Researcher: The site on our target, the T6SS immunity protein Tdi1 C-terminal domain-containing protein, mixes greasy side chains with charges and exposed backbone. How does a binder cover it while compensating polar groups for the water they lose?

The target sequence: MEPIRRFSPGNYAAALESWSFLDLSGKQPLFTSPFGDLFFQSEDGFWFLDLLAGELSRHWQTESEFSNSLNSPNGQDEYLMIGLASEAERTGMRPSEDEVYNFRVLPALGGAVEVSNVELCDFIVAVNLAAQIHHQIKDLPPGTPISGISLN

The starting 69-residue minibinder: MSEEVRYRVRARIRYANGRTLTLEKTADEPEAALNAVYEQAKRQLQRERGDGELLSIALDIRREVRDEQ

Predicted complex (target, then binder):
């Protein structure tokens, strides 16, 4: 199992087509998690596109902070979901060069973050559909129930 | 009077070769309608990977209210 994935610039552009509602300007894709979460570099630092949360934010200021985080056990678990990816691989799920791990039911829509809810999906498809779902959730009226999401 | 609430989700998919697909599902809960279209779109798009380059995919969700007598 590869802890990070790399795709062509054309594949990143195609995958991010539906994420235009976020500010992607000035951010260059570097690589992804096994689940297709994207990492970017800008003049301001290093950014993480969290496909589960539908959020883009700057998590690191410097290359050293970025590298140290992704080489730490906590960072690998948080940003790369290595444990879950390893579980999926053990069940026989091995992505092709165009595939990533993906949730059958998105956690934003009530899906469990468990190997039983993991499947293989084309990278471009997975990232675009995640964007579309999160974009629609943001357009729902306030107070609309969203199963499986608890906020404290 | 009571009201029945339904959610309708539509996916509009376009390919570079001019092909288009429209998928639509309804449900009593918004996440169920979104999941239904998400699953169908995912299977359809993966089945047709070799048929052409994906230009765009757009989802929309609509809340529908009907009066009952």
């Amino acid at each position: 199992m590869e802890p990070i994935r790399r795709f062509s610039p054309g594949n990143y552009a195609a995958a991010l087509e539906s994420w235009s509602f976020l500010d992607l300007s000035g951010k260059q894709p570097l690589f992804t998690s096994p689940f297709g979460d994207l990492f970017f570099q800008s003049e301001d630092g290093f950014w993480f596109l969290d496909l589960l949360a539908g959020e883009l934010s700057r998590h690191w200021q410097t290359e050293s902070e970025f590298s140290n985080s992704l080489n730490s056990p906590n960072g690998q678990d948080e940003y790369l979901m290595i444990g879950l990816a390893s579980e999926a691989e053990r069940t026989g799920m091995r992505p092709s060069e165009d595939e990533v791990y993906n949730f059958r039911v998105l956690p934003a829509l009530g899906g469990a973050v468990e190997v039983s809810n993991v499947e293989l999906c084309d990278f471009i498809v997975a990232v675009n559909l995640a964007a579309q779902i999160h974009h629609q959730i943001k357009d729902l009226p306030p107070g609309t129930p969203i199963s499986g999401i608890s906020l404290n | 009077m009571s009201e029945e609430v339904r959610y309708r989700v539509r996916a509009r998919i376009r390919y570079a070769n001019g092909r288009t697909l429209t998928l639509e599902k309804t449900a009593d809960e918004p996440e169920a309608a979104l999941n239904a279209v998400y699953e169908q779109a995912k299977r359809q798009l993966q089945r047709e990977r070799g048929d052409g380059e994906l230009l765009s995919i757009a989802l929309d969700i609509r809340r529908e209210v009907r009066d009952e007598q």

Modeller: Every structure and binding outcome here comes from computed models of the complex, with nothing measured. The binder starts with its first helix across the site, and a loop and its third strand alongside a target helix. Each step mutates the baseline, the best binder so far.

Researcher: What does K42→H + S56→T do?

Modeller: K42, on the binder's helix, forms a salt bridge with target E119, hydrogen-bonds to the F103 backbone and rests against C121 and L129. The binder's loop residue S56 has no steady partner. The pair is predicted to bind much worse. No reliable binding arrangement emerges, and although losing the lysine is the likely cause, this step cannot separate the mutations.

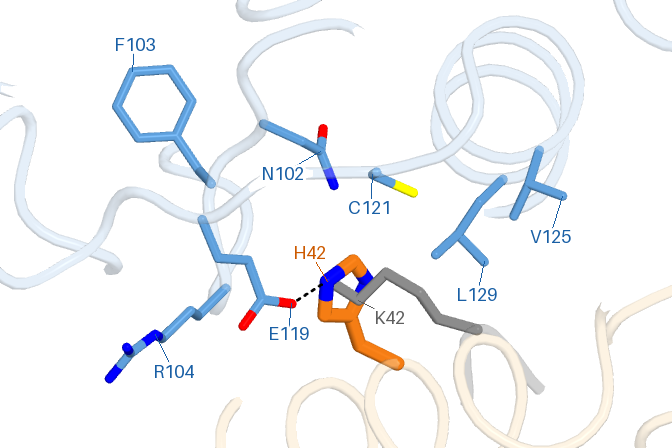
Binder K42→H near target F103, E119 and C121, with the old side chain gray, the new one orange and target residues blue. Here and below, any dashes link polar atoms that lie close in one sampled model; some don't hold up in repeat predictions, and the text doesn't count them.

Researcher: And N35→H + K42→Y?

Modeller: This replaces the same lysine along with N35, a helix residue touching target L109. It is expected to hurt badly, leaving the binder's placement uncertain. Tyrosine is bulky and neutral, so it probably cannot stand in for lysine beside target E119.

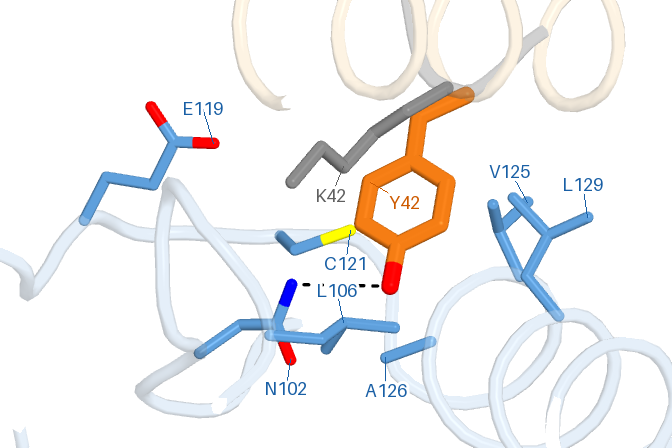
Binder K42→Y near target N102, E119 and C121.

Researcher: What about N35→S + Y38→R?

Modeller: Along the helix from N35, Y38 lies against target L106, L129 and I133 while hydrogen-bonding to N102 and the F103 backbone. Predicted binding is far worse, with no dependable pose. Placing a charge among those hydrophobic residues may be costly.

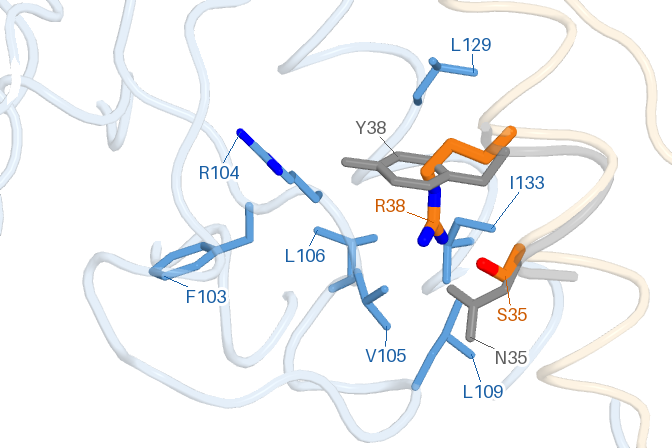
Binder N35→S + Y38→R, laid onto the earlier design's pose, near target L106, L109 and L129.

Researcher: Suppose those positions take N35→Q + Y38→K.

Modeller: The same contacts are at stake, with target L109 and the tyrosine's pocket. This is predicted to be very harmful, and the complex is again uncertain. Lysine lacks the broad ring that seems to suit the pocket, though the glutamine could contribute.

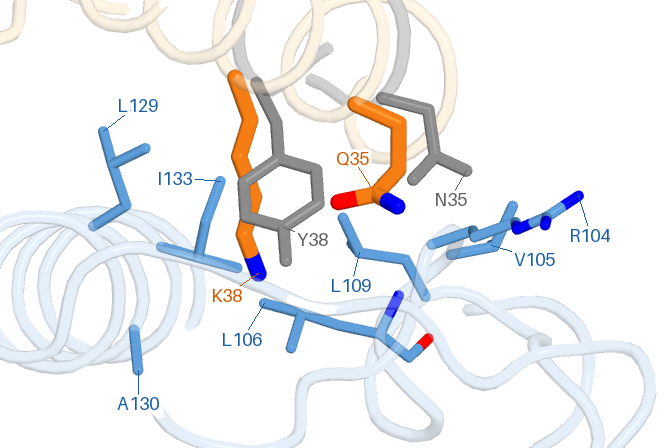
Binder N35→Q + Y38→K, laid onto the earlier design's pose, near target L106, L109 and I133.

Researcher: How does E39→R + G50→P fare?

Modeller: Both sit in the helix. E39 touches target R104 and lies near the like-charged E119, while the binder's G50 has no lasting contact. The variant is predicted to bind worse. Yet R39 gains a salt bridge to target E119 and a hydrogen bond to the R104 backbone, and K42 gains one to target N102. These contacts don't explain the loss; proline may disturb the helix.

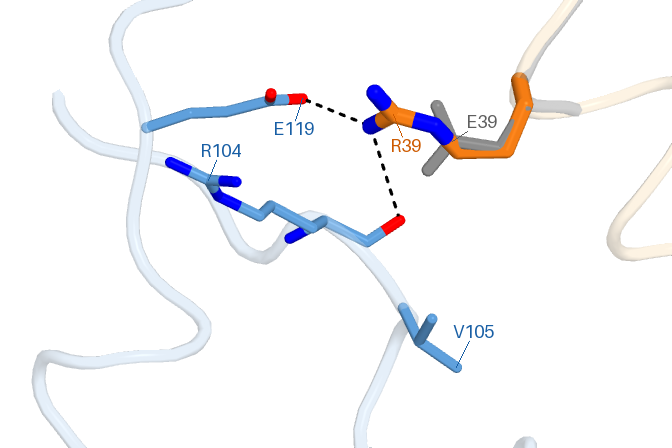
Binder E39→R near target R104, V105 and E119.

Researcher: What does K42→H do alone?

Modeller: It replaces the lysine linking target E119 and F103, and is expected to hurt greatly. No convincing pose remains, so this mutation does damage without S56→T. Histidine is shorter and mostly neutral, probably a poor partner for glutamate.

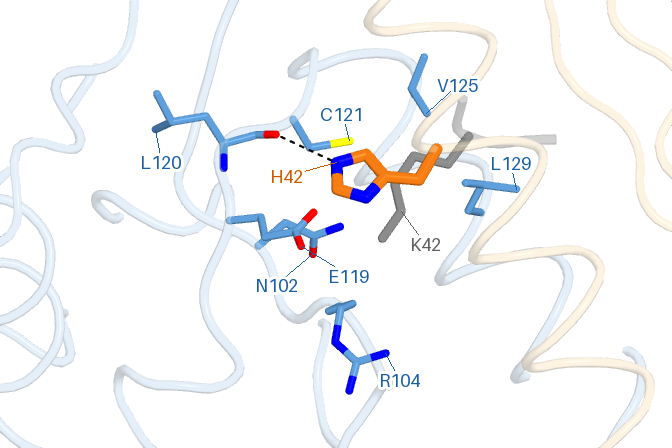
Binder K42→H near target N102, E119 and C121.

Researcher: And Y38→R alone?

Modeller: Removing the ring from among target L106, L129 and I133 is predicted to be very harmful, even with the binder's N35 intact. The binder has no clear placement, consistent with arginine fitting this pocket poorly.

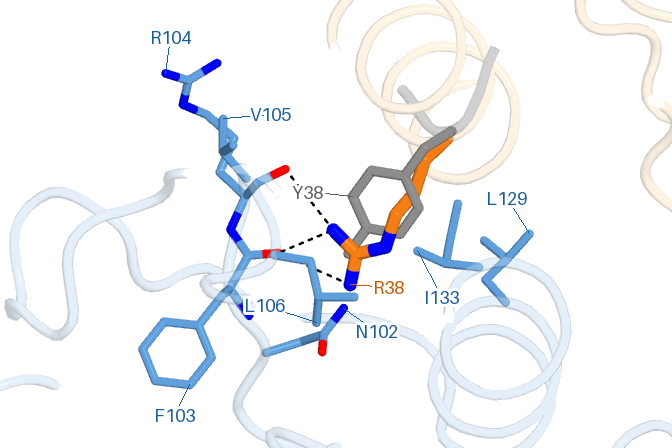
Binder Y38→R near target N102, L106 and L129.

Researcher: What happens with R49→Q + I61→T?

Modeller: R49, late in the helix, forms salt bridges with target D98 and D122. I61, on the third strand, touches target Q136 and L140, and its backbone hydrogen-bonds to Q136. The pair is predicted to bind much better and becomes the baseline. Q49 has no steady partner, while T61 keeps the backbone bond and L140 contact and adds a side-chain hydrogen bond to Q136. Its hydroxyl may suit that polar neighbour, but neither mutation can claim the credit alone.

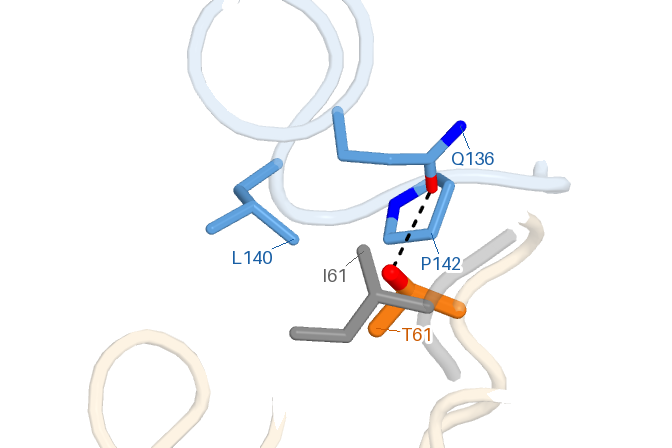
Binder I61→T near target Q136, L140 and P142.

Researcher: From there, what about Y38→M + E39→R?

Modeller: Y38 still occupies its pocket, and E39 now only grazes target R104 and V105. The combination is expected to hurt severely, with no trustworthy pose. Methionine is hydrophobic but has neither ring nor hydroxyl, so greasiness alone may be insufficient, although R39 clouds that reading.

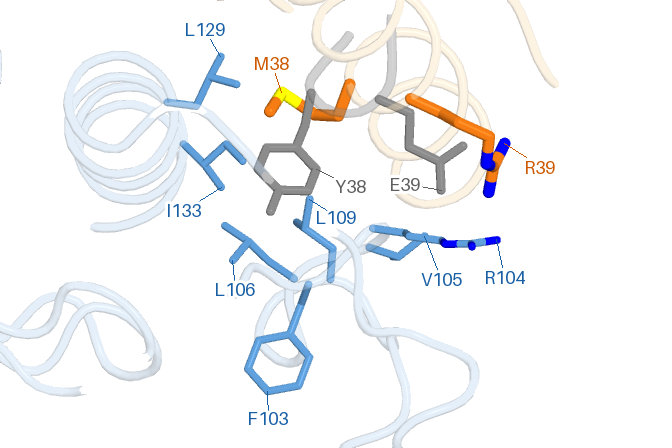
Binder Y38→M + E39→R near target R104, L106 and L129.

Researcher: How does K42→H behave on this baseline?

Modeller: Here the lysine bonds to the backbones of target F103 and R104, pairs with E119 and touches C121. The mutant is predicted to bind far worse. H42 reaches C121 and hydrogen-bonds to E119, but the salt bridge and backbone bonds disappear, suggesting that charge and reach matter.

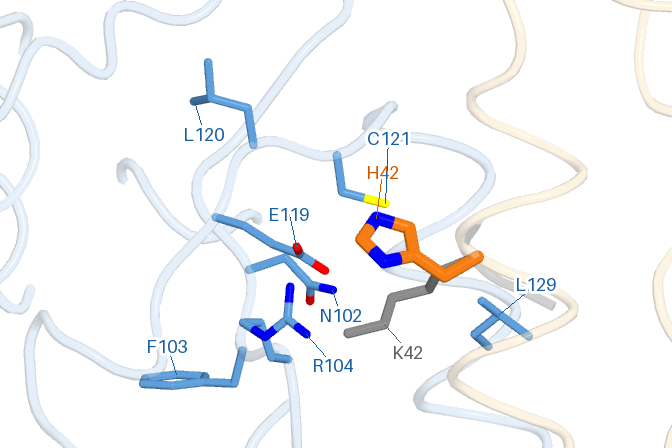
Binder K42→H near target F103, R104 and E119.

Researcher: What about A58→P?

Modeller: A58, in the loop before the third strand, just brushes target Q132. Proline is expected to help, and it joins the baseline. It touches Q132 just as lightly, while the binder's I57 loses its contact with target N128 and its backbone bond to Q132. The contacts don't account for the gain; proline may stiffen the loop in a useful shape.

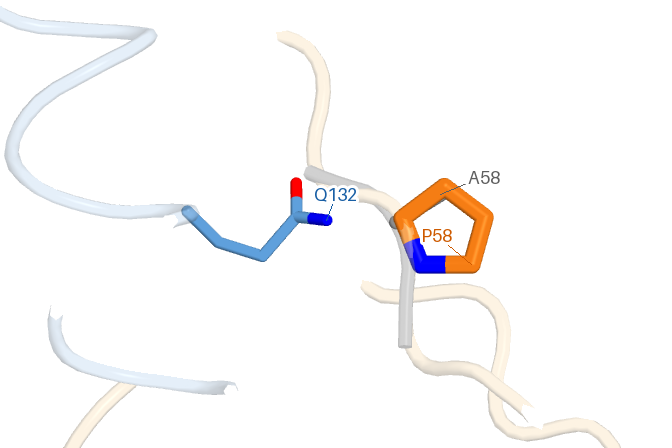
Binder A58→P beside target Q132.

Researcher: And N35→K?

Modeller: N35 now rests against target V105. Lysine there is predicted to be very harmful, and no reliable complex emerges. A longer, positive side chain might crowd this target loop or be repelled by its R104.

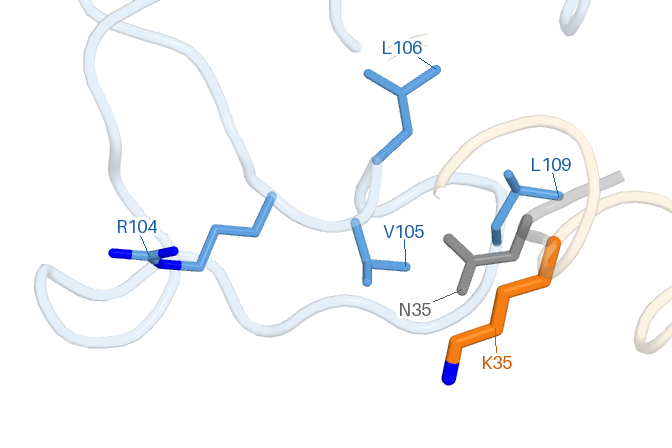
Binder N35→K near target R104, V105 and L109.

Researcher: What comes of E31→T + S56→E?

Modeller: E31, early in the helix, leans on target L109, and S56 skims target E17. Much worse binding is predicted. T31 keeps L109 and adds target I146, while E56 has no steady partner. The binder's N35 shifts from target V105 to L109, and I57 regains its bond to target Q132. None of that clearly explains the drop, though E56 might repel target E17.

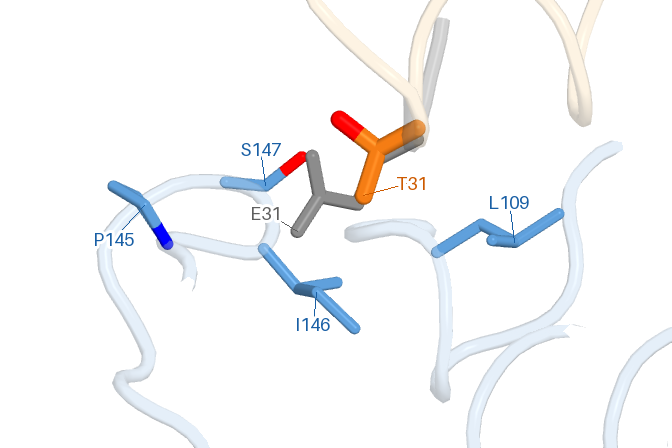
Binder E31→T near target L109, I146 and S147.

Researcher: What does K42→H do with the binder's P58 in place?

Modeller: The lysine still holds target E119, C121 and the F103 and R104 backbones. Once more, the histidine variant is predicted to bind far worse, and its position is unresolved. The altered loop apparently cannot make up for those lost bonds.

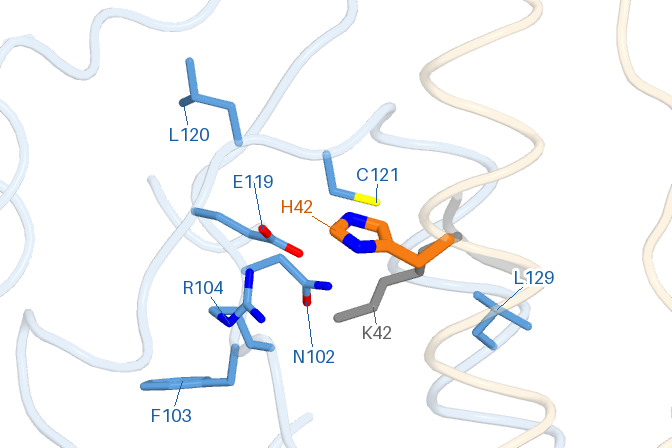
Binder K42→H near target F103, R104, E119 and C121.

Researcher: How about I57→V?

Modeller: This loop isoleucine sits against target L129. Trimming it is expected to hurt substantially. V57 still touches L129 and recovers the backbone bond to target Q132, while K42 loses its bond to target R104. The smaller side chain may fill the space less well, but the contacts hardly explain so large an effect.

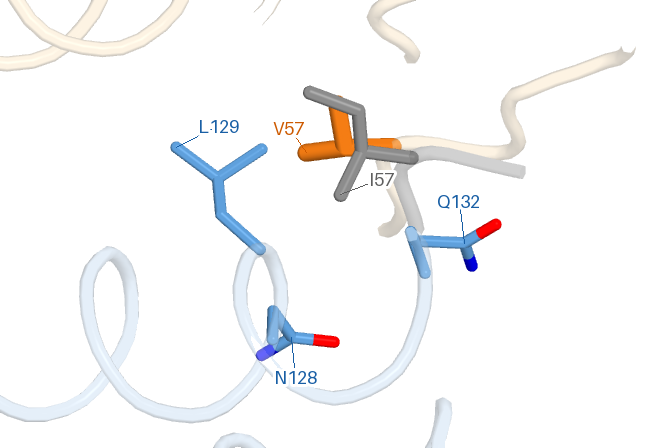
Binder I57→V near target N128, L129 and Q132.

Researcher: And L34→H + V65→N?

Modeller: L34, on the helix, nestles against target L109, I133 and Q136, whereas V65, on the binder's third strand, makes no lasting target contact. Together they are predicted to be very harmful, leaving no credible pose. A polar ring probably suits the leucine's largely greasy surroundings poorly, although N65 could also unsettle the strand.

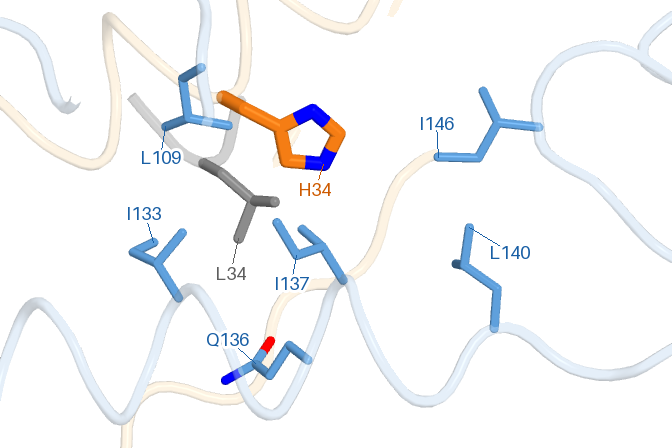
Binder L34→H near target L109, I133 and Q136.

Researcher: What happens with N35→S + Q49→R?

Modeller: N35 touches target V105, and Q49, which returns to its starting residue, has no regular partner. The pair is expected to hurt greatly. S35 meets target L109 instead, R49 forms a salt bridge with target E99 rather than its original aspartates, and K42 loses its bond to the target R104 backbone. The helix may have shifted, and either mutation could be responsible.

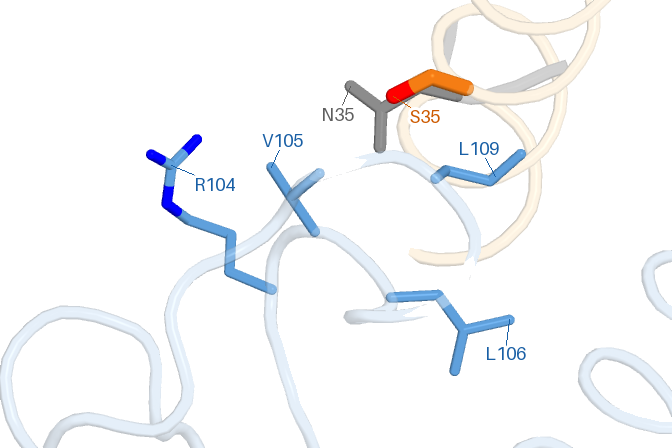
Binder N35→S near target R104, V105 and L109.

Researcher: What about Y38→F?

Modeller: Y38 keeps its ring against target L106, L129 and I133 and its hydrogen bonds to N102 and the F103 backbone. Phenylalanine removes the hydroxyl, and the mutant is predicted to bind far worse. No dependable arrangement remains, which suggests that this pocket needs the hydrogen bonds as well as hydrophobic bulk.

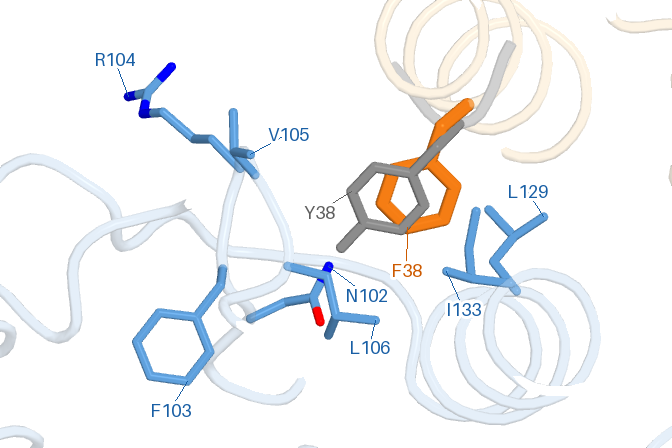
Binder Y38→F near target N102, F103, L106 and L129.

Researcher: Which design comes out best overall?

Modeller: The baseline carrying R49→Q + A58→P + I61→T. It is predicted to bind far better than the starting design, with a confidently modelled interface.

Its sequence: MSEEVRYRVRARIRYANGRTLTLEKTADEPEAALNAVYEQAKRQLQREQGDGELLSIPLDTRREVRDEQ

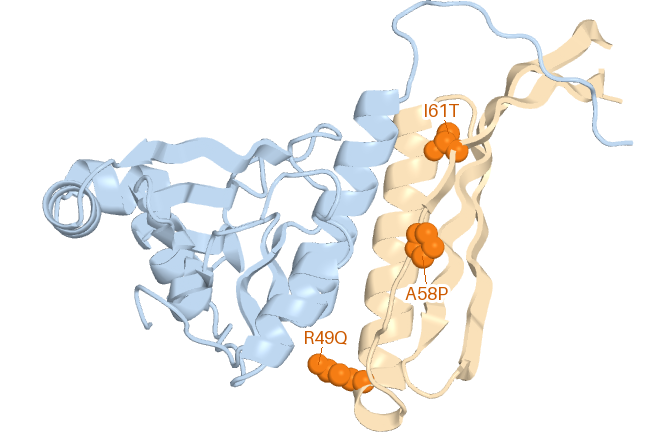
The whole final complex, with the target pale blue, the binder pale orange and the side chains from R49→Q + A58→P + I61→T as orange spheres.

Researcher: So what does this target want from a binder?

Modeller: The predictions favor a helix anchored by Y38 and K42. Tyrosine supplies a ring for target L106, L129 and I133 and a hydroxyl for N102 and the F103 backbone. Lysine supplies a long, positive side chain that reaches both target E119 and the nearby backbone. Around them, the models favor keeping the binder's hydrophobic L34 and I57 and its neutral N35, though the evidence for L34 comes from a paired mutation.

Along the target helix, they favor backbone bonds from binder L59 and T61 to target Q132 and Q136, with proline at binder position 58. Small, polar T61 and neutral Q49 are favored as a pair. The predictions argue against replacing either anchor, even with a close relative, putting lysine at 35 or shortening I57. They also caution against trusting a new salt bridge on its own, since variants that gain one can still be predicted to bind worse.